# A two-helix minibinder against a DUF222 protein

The starting design is a 70-residue minibinder lying against a mostly helical surface of a DUF222 domain-containing protein from Actinomycetes.

The target sequence: MGWFQNLFGGGRNRPPEIPALPPAPTSADILASVDAVQAQIEGRVPPAVTARVNRIAKTVDDMAPRLDRLGGGTAQAHTVVATATSYLPEAVGGYLRLPRDFADTRVINRGKTSLMILCDQLDLLGVTLDKISDAVSRADAVALVAHGQFLAEKFQTSSIALAPEAGLGSAQPQAPGTPGGLERP

The starting binder: SAEEIMRKAQETMAKGQVTLEKIRAKSKELLAAEGGDKKEIAFQLIALQLQMTEYLMQLMELSEQLAEAQ

Structure prediction before any mutation:
């Protein structure tokens, strides 16, 4: 509810000593941002991308009226959802800047094409959005903690894949008891 | 360049490690929470999980860029 004060307290007689919170995006802003991505991809991406974006859009569409019904948590929830939806145009935009045949067919990283990497990004975002949607309806502490464990495992795998020995070829041989490039500070 | 891409990846991994520690701490807080505070703590945990999701998506993109830079 803090951001709501910013919308009405902008006049000369606003409460003087409480800093105004930044305005939260509206449900209309969130829905428009997702609609824009759907329009951006239309006719320009394989069906696997369209299906994933449409799934995300459906989750956001279903969530939006529930966001508006939240009491004291409305600004935080809108900000979380708007932040999540902002990752969608970034991921899609990166893919769309590549030539189609290159992006869809050339294996470039660990047996994956740029198309497959985009689908992985959209799947990850979609699962996180599903957890946001669950939290808007009711918090399921066990399911939410389990999602945290899933993200932790993905992060550890990604960190190993990008370790200097795995990425650029470490020049330093590994000492006994120090795994080559598997440990990160 | 490959060096610049690797530097960005290392920065993202460092941020991700900090966020992972916060996720673990907030998860314990959520499991211990009762009543009305539980929903607020759940949203705080989700915000951290969303931040981790962003870092993972960035690491996927940086890994792709590194492979292209050789």
């Amino acid at each position: 509810m803090g951001w709501f004060q910013n919308l009405f307290g902008g006049g000369r007689n606003r409460p003087p000593e409480i800093p105004a919170l930044p305005p939260a995006p509206t449900s209309a802003d969130i829905l428009a941002s997702v609609d824009a991505v759907q329009a951006q991809i239309e006719g320009r991406v394989p069906p696997a991308v369209t299906a994933r974006v449409n799934r995300i859009a459906k989750t956001v569409d279903d969530m939006a009226p529930r966001l508006d019904r939240l009491g004291g948590g409305t600004a935080q929830a809108h900000t979380v959802v708007a932040t999540a939806t902002s990752y969608l145009p970034e991921a899609v935009g990166g893919y769309l800047r590549l030539p189609r045949d290159f992006a869809d067919t050339r294996v470039i990283n660990r047996g994956k094409t740029s198309l497959m990497i985009l689908c992985d990004q959209l799947d990850l975002l979609g699962v996180t959005l599903d957890k946001i949607s669950d939290a808007v309806s009711r918090a399921d502490a066990v399911a939410l903690v389990a999602h945290g464990q899933f993200l932790a495992e993905k992060f550890q795998t990604s960190s190993i894949a990008l370790a200097p020995e795995a990425g650029l070829g470490s020049a330093q041989p590994q000492a006994p008891g120090t795994p080559g490039g598997l440990e990160r500070p | 360049s490959a060096e610049e891409i690797m530097r960005k990846a290392q920065e993202t991994m460092a941020k991700g490690q900090v966020t992972l520690e916060k996720i673990r701490a907030k998860s314990k807080e959520l499991l211990a929470a009762e009543g009305g505070d539980k929903k607020e703590i759940a949203f705080q945990l989700i915000a951290l999980q969303l931040q981790m999701t962003e870092y993972l998506m960035q690491l996927m993109e940086l890994s792709e860029q590194l492979a292209e830079a050789q």

The binder's second helix makes most of the contacts, running from target Gln76 past Tyr87 and Gln121 to the loop around Ile108. Its first helix follows the target from about Ala141 to Leu168. All structures and binding effects here are computed, not measured. Each trial makes substitutions in the binder, starting from the best design so far and being compared with it.

## Both helices and the C-terminal tip

Does pairing p.Ser27Asn with p.Leu56Ala hurt binding? Ser27 rests on target Val145, and Leu56 sits among target Leu124, Leu151, Lys154 and Phe155. No, predicted binding is essentially unchanged, and the starting design stays. Asn27 keeps its contact, while Ala56 only grazes the target. Binder Leu20 and Tyr55 now reach target Phe155, perhaps compensating.

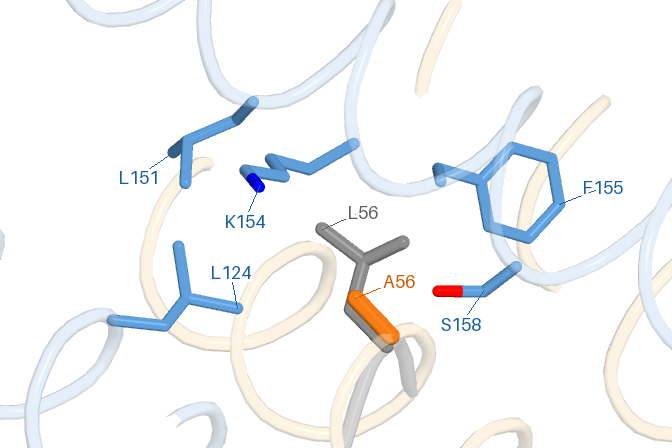
Position 56 in p.Leu56Ala, with the old side chain gray, the new one orange, and target Leu124, Leu151, Lys154, Phe155 and Ser158 blue. Throughout, dashed lines are the polar contacts of just the one model drawn; a bond that most other predictions lack is treated as absent in the text.

What do p.Glu68Ile and p.Ala69Gln do to the interaction? Glu68 lies against target Ile108, and Ala69 has no lasting contact. They tighten it in the model, and both carry forward. Ile68 meets target Leu98, Phe102 and Ile108, while Gln69 stays free. That greasy patch plausibly suits isoleucine better than a charged glutamate, though neither substitution is tested alone.

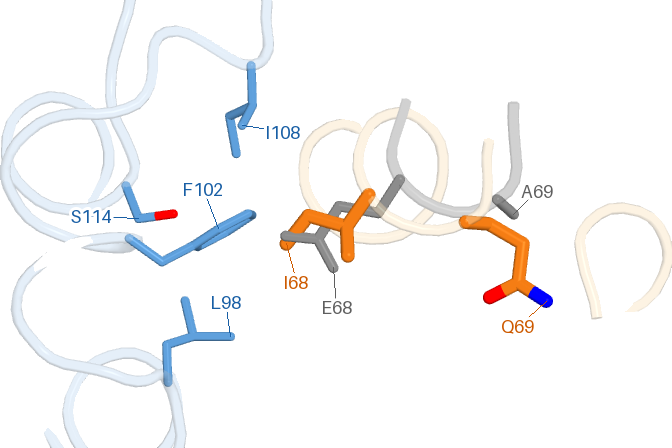
The p.Glu68Ile and p.Ala69Gln substitutions, with target Leu98, Phe102, Ile108 and Ser114.

## Around the flanks of the interface

Do p.Arg24Lys and p.Glu61Asp strengthen, weaken or preserve binding? Arg24 has no steady partner, and Glu61 brushes target Arg97 and Gln121. They preserve it, by this estimate, and are not kept. Both retain their charge, and Asp61's new hydrogen bond to target Gln121 brings no evident gain.

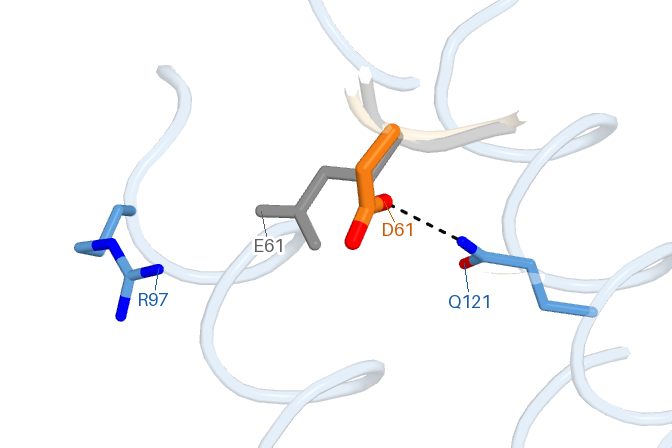
The p.Glu61Asp substitution, with target Arg97 and Gln121.

Is binding hurt by p.Ile46Met with p.Ile68Val? Ile46 nestles against target Ile132, Ala135 and Leu144, and Ile68 covers the Phe102 patch. No, predicted binding holds, and both isoleucines stay. Met46 keeps the same partners, but Val68 only skims target Ile108. Either fully covering that patch is unnecessary, or new contacts from binder Leu20 and Ile23 offset the loss.

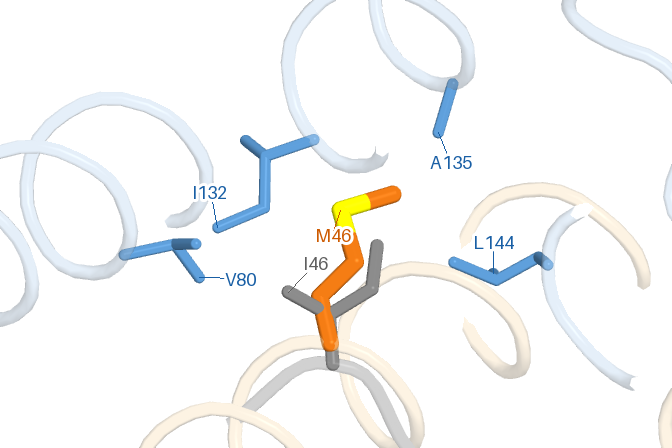
The p.Ile46Met substitution, with target Val80, Ile132, Ala135 and Leu144.

What happens with p.Thr12Val and p.Glu21Ala, at positions with no steady target contact? Nothing notable is predicted, and neither is retained. The new side chains also stay clear of the target, which probably explains the indifference.

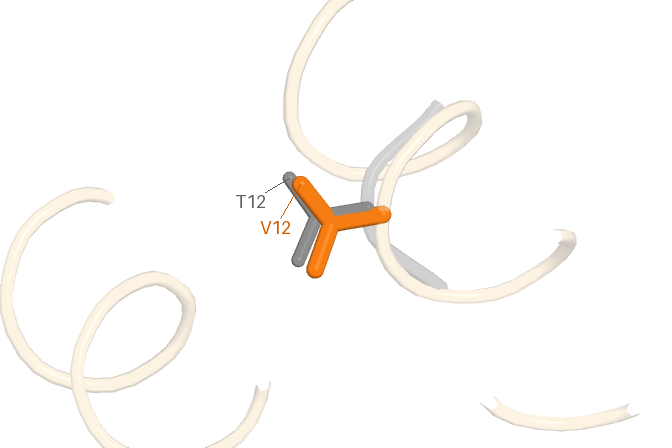
The p.Thr12Val substitution, with no target residue near enough to draw.

Will p.Ala47Ser and p.Glu61Ser strengthen, weaken or preserve binding? Ala47 has no lasting contact, and Glu61 still skirts target Arg97 and Gln121. They strengthen it, by this estimate, and both carry forward. Ser47 lightly touches target Val80, and Ser61 hydrogen-bonds to target Gln121. Asp61 forms such a bond too, so that alone is a poor explanation. Shedding the charge may matter, or Ser47 may contribute.

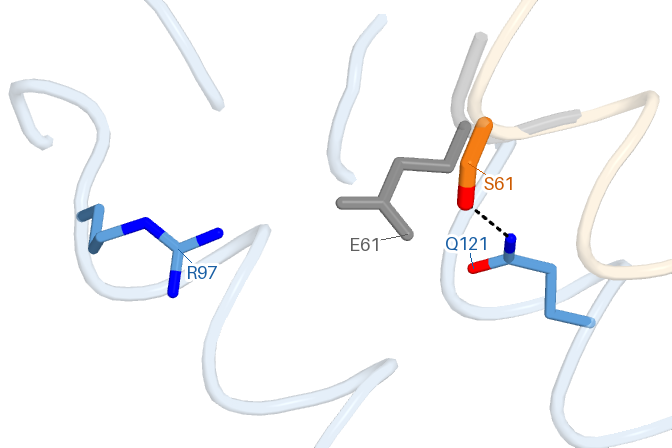
The p.Glu61Ser substitution, with target Arg97 and Gln121.

Do p.Gln10Trp and p.Gln44Leu hurt binding? The glutamines just reach target Ala166 and Gln76, respectively. Yes, predicted binding is far worse, and the pair is dropped. The model cannot place this binder reliably, so there are no new contacts to interpret. Both substitutions make a polar edge hydrophobic, but either or both could be responsible.

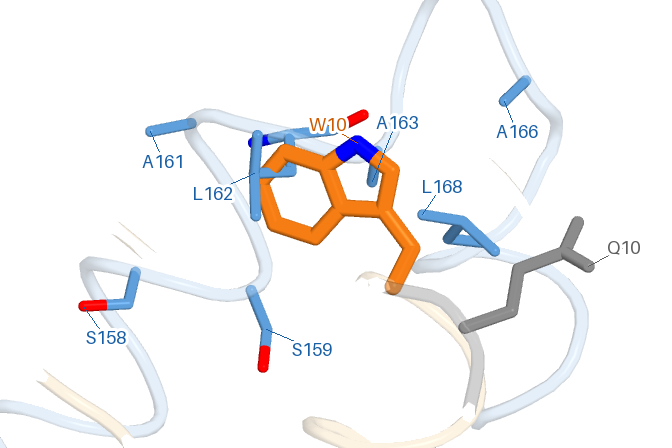
The p.Gln10Trp variant laid onto the earlier design's pose, with target residues including Ser159, Leu162, Ala166 and Leu168.

## The second helix, near target Tyr87 and Gln121

What does p.Glu54Gly do to the interaction, given that Glu54 leans on target Tyr87 and hydrogen-bonds to it? It tightens the modelled interaction, and the glycine carries forward. Gly54 hardly contacts the tyrosine. Elsewhere, binder Leu20, Ile23 and Leu31 gain contacts, while Leu30, Lys39 and Phe43 lose some. Glycine usually destabilizes a helix, but here removing a long, charged side chain may let the binder settle more comfortably.

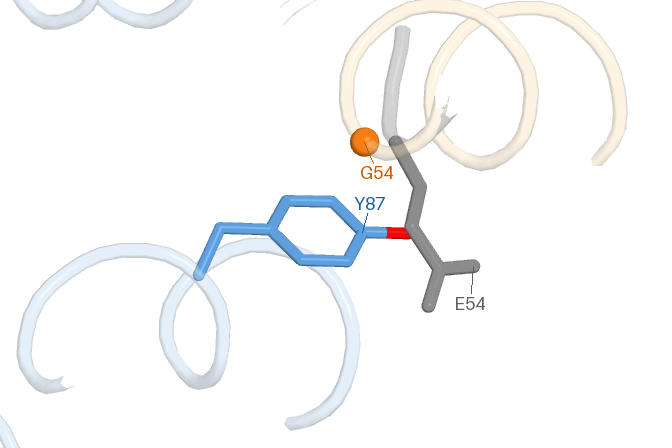
The p.Glu54Gly substitution, with target Tyr87.

Does p.Ser63Leu strengthen, weaken or preserve binding, when Ser63 hydrogen-bonds to target Asn109? It preserves it, by this estimate, and serine stays. Leu63 gives up the bond and rests on target Leu162, apparently an even trade.

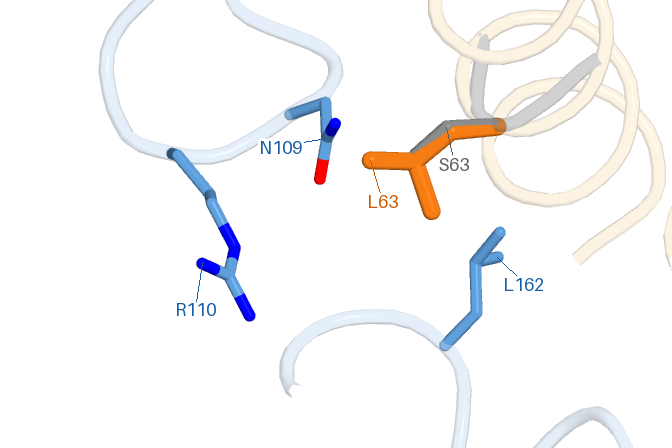
The p.Ser63Leu substitution, with target Asn109, Arg110 and Leu162.

Does p.Met57Phe hurt binding? Met57 fits among target Tyr87, Gln121 and Leu125, and its backbone hydrogen-bonds to Gln121. Yes, predicted binding is far weaker, so methionine remains. Phe57 keeps those contacts and adds target Ala91 and Leu124, but the first-helix contacts gained with Gly54 disappear. The rigid ring may wedge the binder out of position where flexible methionine adapts.

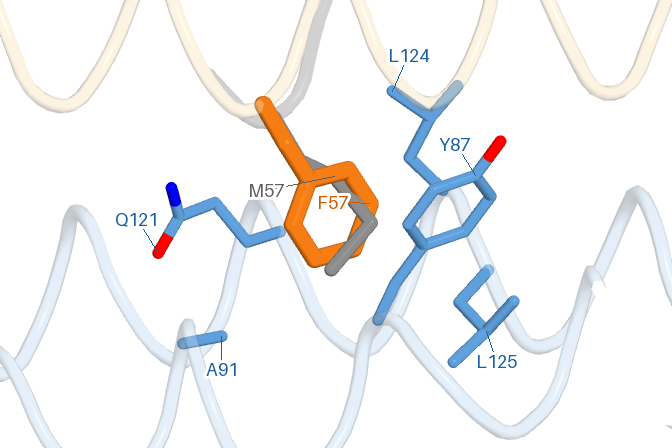
The p.Met57Phe substitution, with target Tyr87, Ala91, Gln121, Leu124 and Leu125.

How do p.Gln49His and p.Met60Glu affect the interaction? Gln49 hydrogen-bonds to the backbone of target Leu144 and touches Gly148 and Leu151, while Met60 lies over target Asp120 and Gln121. The modelled interaction holds, and neither is adopted. His49 bonds to target Gly148's backbone instead, and Glu60 meets target Ile117 and Gln121. Each seems to find a comparable arrangement.

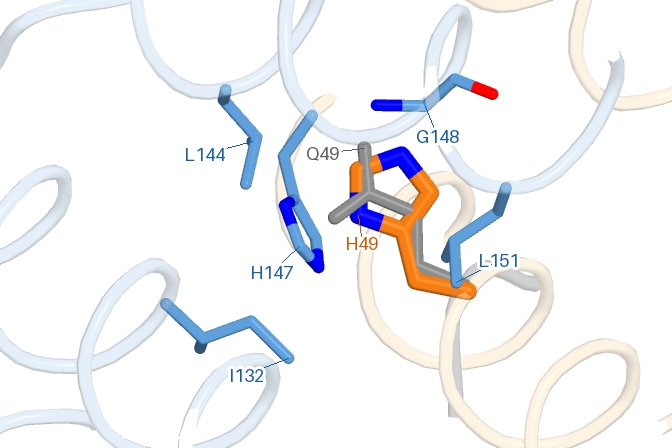
The p.Gln49His substitution, with target Ile132, Leu144, His147, Gly148 and Leu151.

Would p.Thr53Val strengthen, weaken or preserve binding, with Thr53 set against target Leu124 and Leu125? It preserves it, by this estimate, and threonine stays. The similarly shaped valine also reaches target Tyr87, Thr128 and Leu151, though binder Met57 loses touch with Leu125. Shape may matter more here than the hydroxyl.

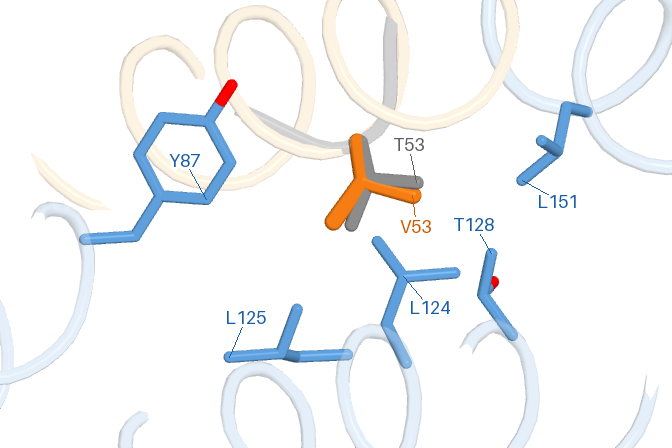
The p.Thr53Val substitution, with target Tyr87, Leu124, Leu125, Thr128 and Leu151.

## The first helix and its neighbors

Is p.Gly16Asn harmful where Gly16 only grazes target Phe155? No, predicted binding is about the same, and it is set aside. Asn16 and binder Met13 and Gln17 now meet that ring, but binder Ile23 and Leu45 lose contacts, which may cancel any benefit.

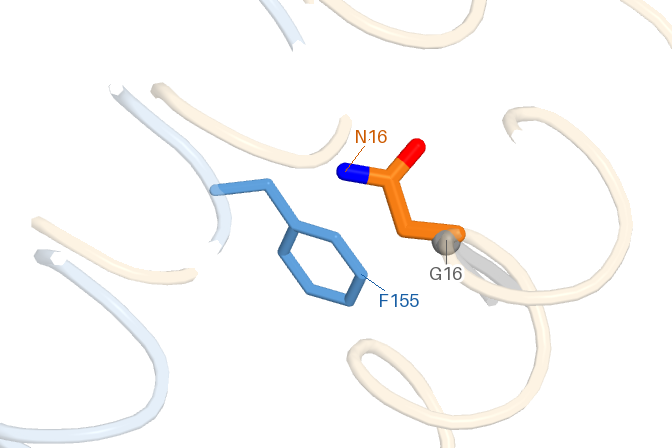
The p.Gly16Asn substitution, with target Phe155.

What do p.Met13Ile and p.Ala42Leu do? Met13 rests on target Ser159 and Leu162, and Ala42 brushes target Leu144. Nothing notable changes in the predicted interaction, so neither is kept. Ile13 no longer reaches Leu162, while Leu42 finds target Leu70, possibly balancing the loss.

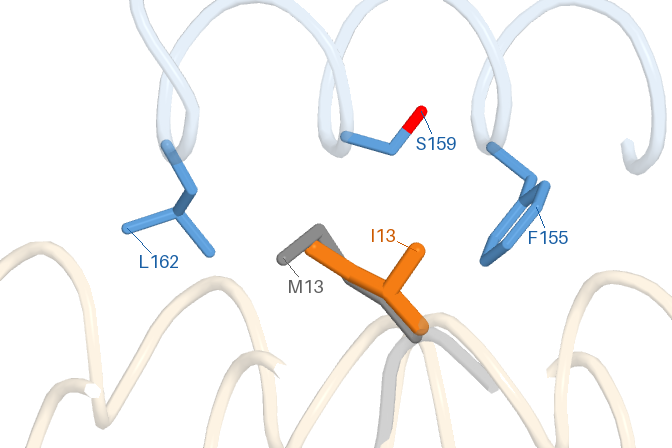
The p.Met13Ile substitution, with target Phe155, Ser159 and Leu162.

Does p.Leu30Ser, at a leucine resting on target Ala141, strengthen, weaken or preserve binding? It weakens it, by this estimate, and leucine stays. Ser30 only skims target Ala141 and Val145, and binder Phe43 loses target Leu70. A small polar side chain probably leaves this hydrophobic end of the interface poorly covered.

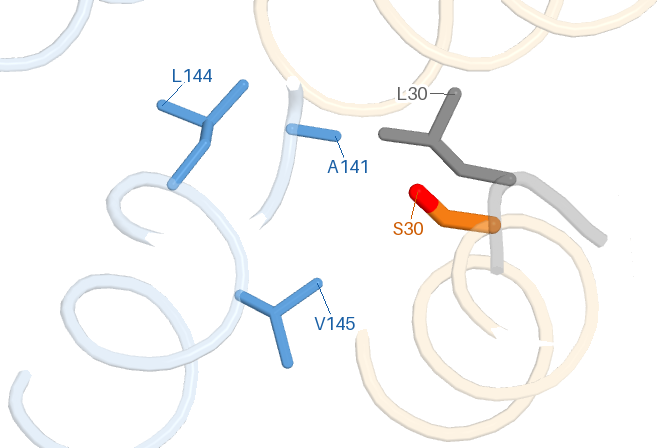
The p.Leu30Ser substitution, with target Ala141, Leu144 and Val145.

Do p.Leu20His and p.Leu45Glu hurt binding? Leu20 touches target Ala152, Phe155 and Gln156, and Leu45 touches target Leu144 and Val145. No, predicted binding is essentially unchanged, and the leucines remain. His20 keeps the same partners, and Glu45 still lies along Leu144. These positions may be exposed enough to accept polar groups.

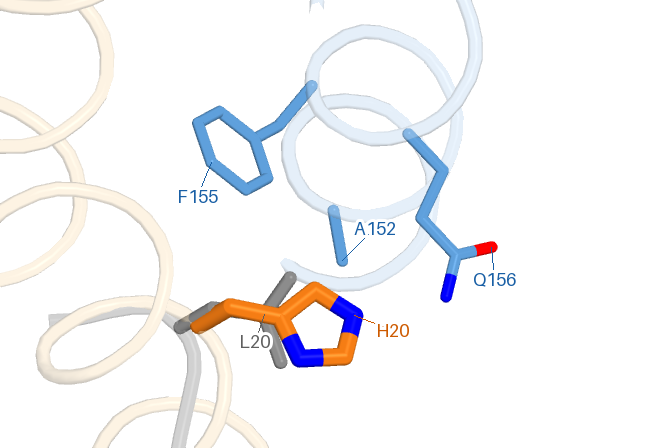
The p.Leu20His substitution, with target Ala152, Phe155 and Gln156.

## What this target wants

The best design overall carries p.Ala47Ser, p.Glu54Gly, p.Glu61Ser, p.Glu68Ile and p.Ala69Gln. It has a confidently modelled interface and is predicted to bind far better than the start.

Its sequence: SAEEIMRKAQETMAKGQVTLEKIRAKSKELLAAEGGDKKEIAFQLISLQLQMTGYLMQLMSLSEQLAIQQ

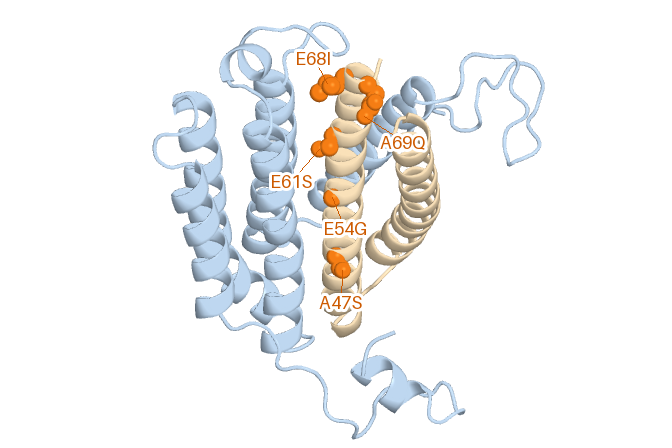
The final complex, with the target pale blue, the binder pale orange, and side chains that differ from the start as orange spheres.

The predictions favor a largely hydrophobic second helix, where binder Phe43, Ile46, Leu50, Thr53 and Met57 carry the central contacts, backed by Leu30 on the first helix. Binder Gln49, Ser61, Ser63 and Glu64 supply hydrogen bonds, although those at 49 and 63 appear replaceable.

They also favor flexible methionine at binder position 57, glycine at 54 beside target Tyr87, and a branched hydrophobic residue at 68 near target Ile108. A small, neutral residue at 61 looks suitable, though the evidence at both 61 and 68 comes from paired substitutions.

The things to avoid, by these predictions, are phenylalanine at 57, serine at 30, and tryptophan at 10 combined with leucine at 44. Extra contacts alone are a poor guide: near target Tyr87, the model prefers a binder that leaves some room.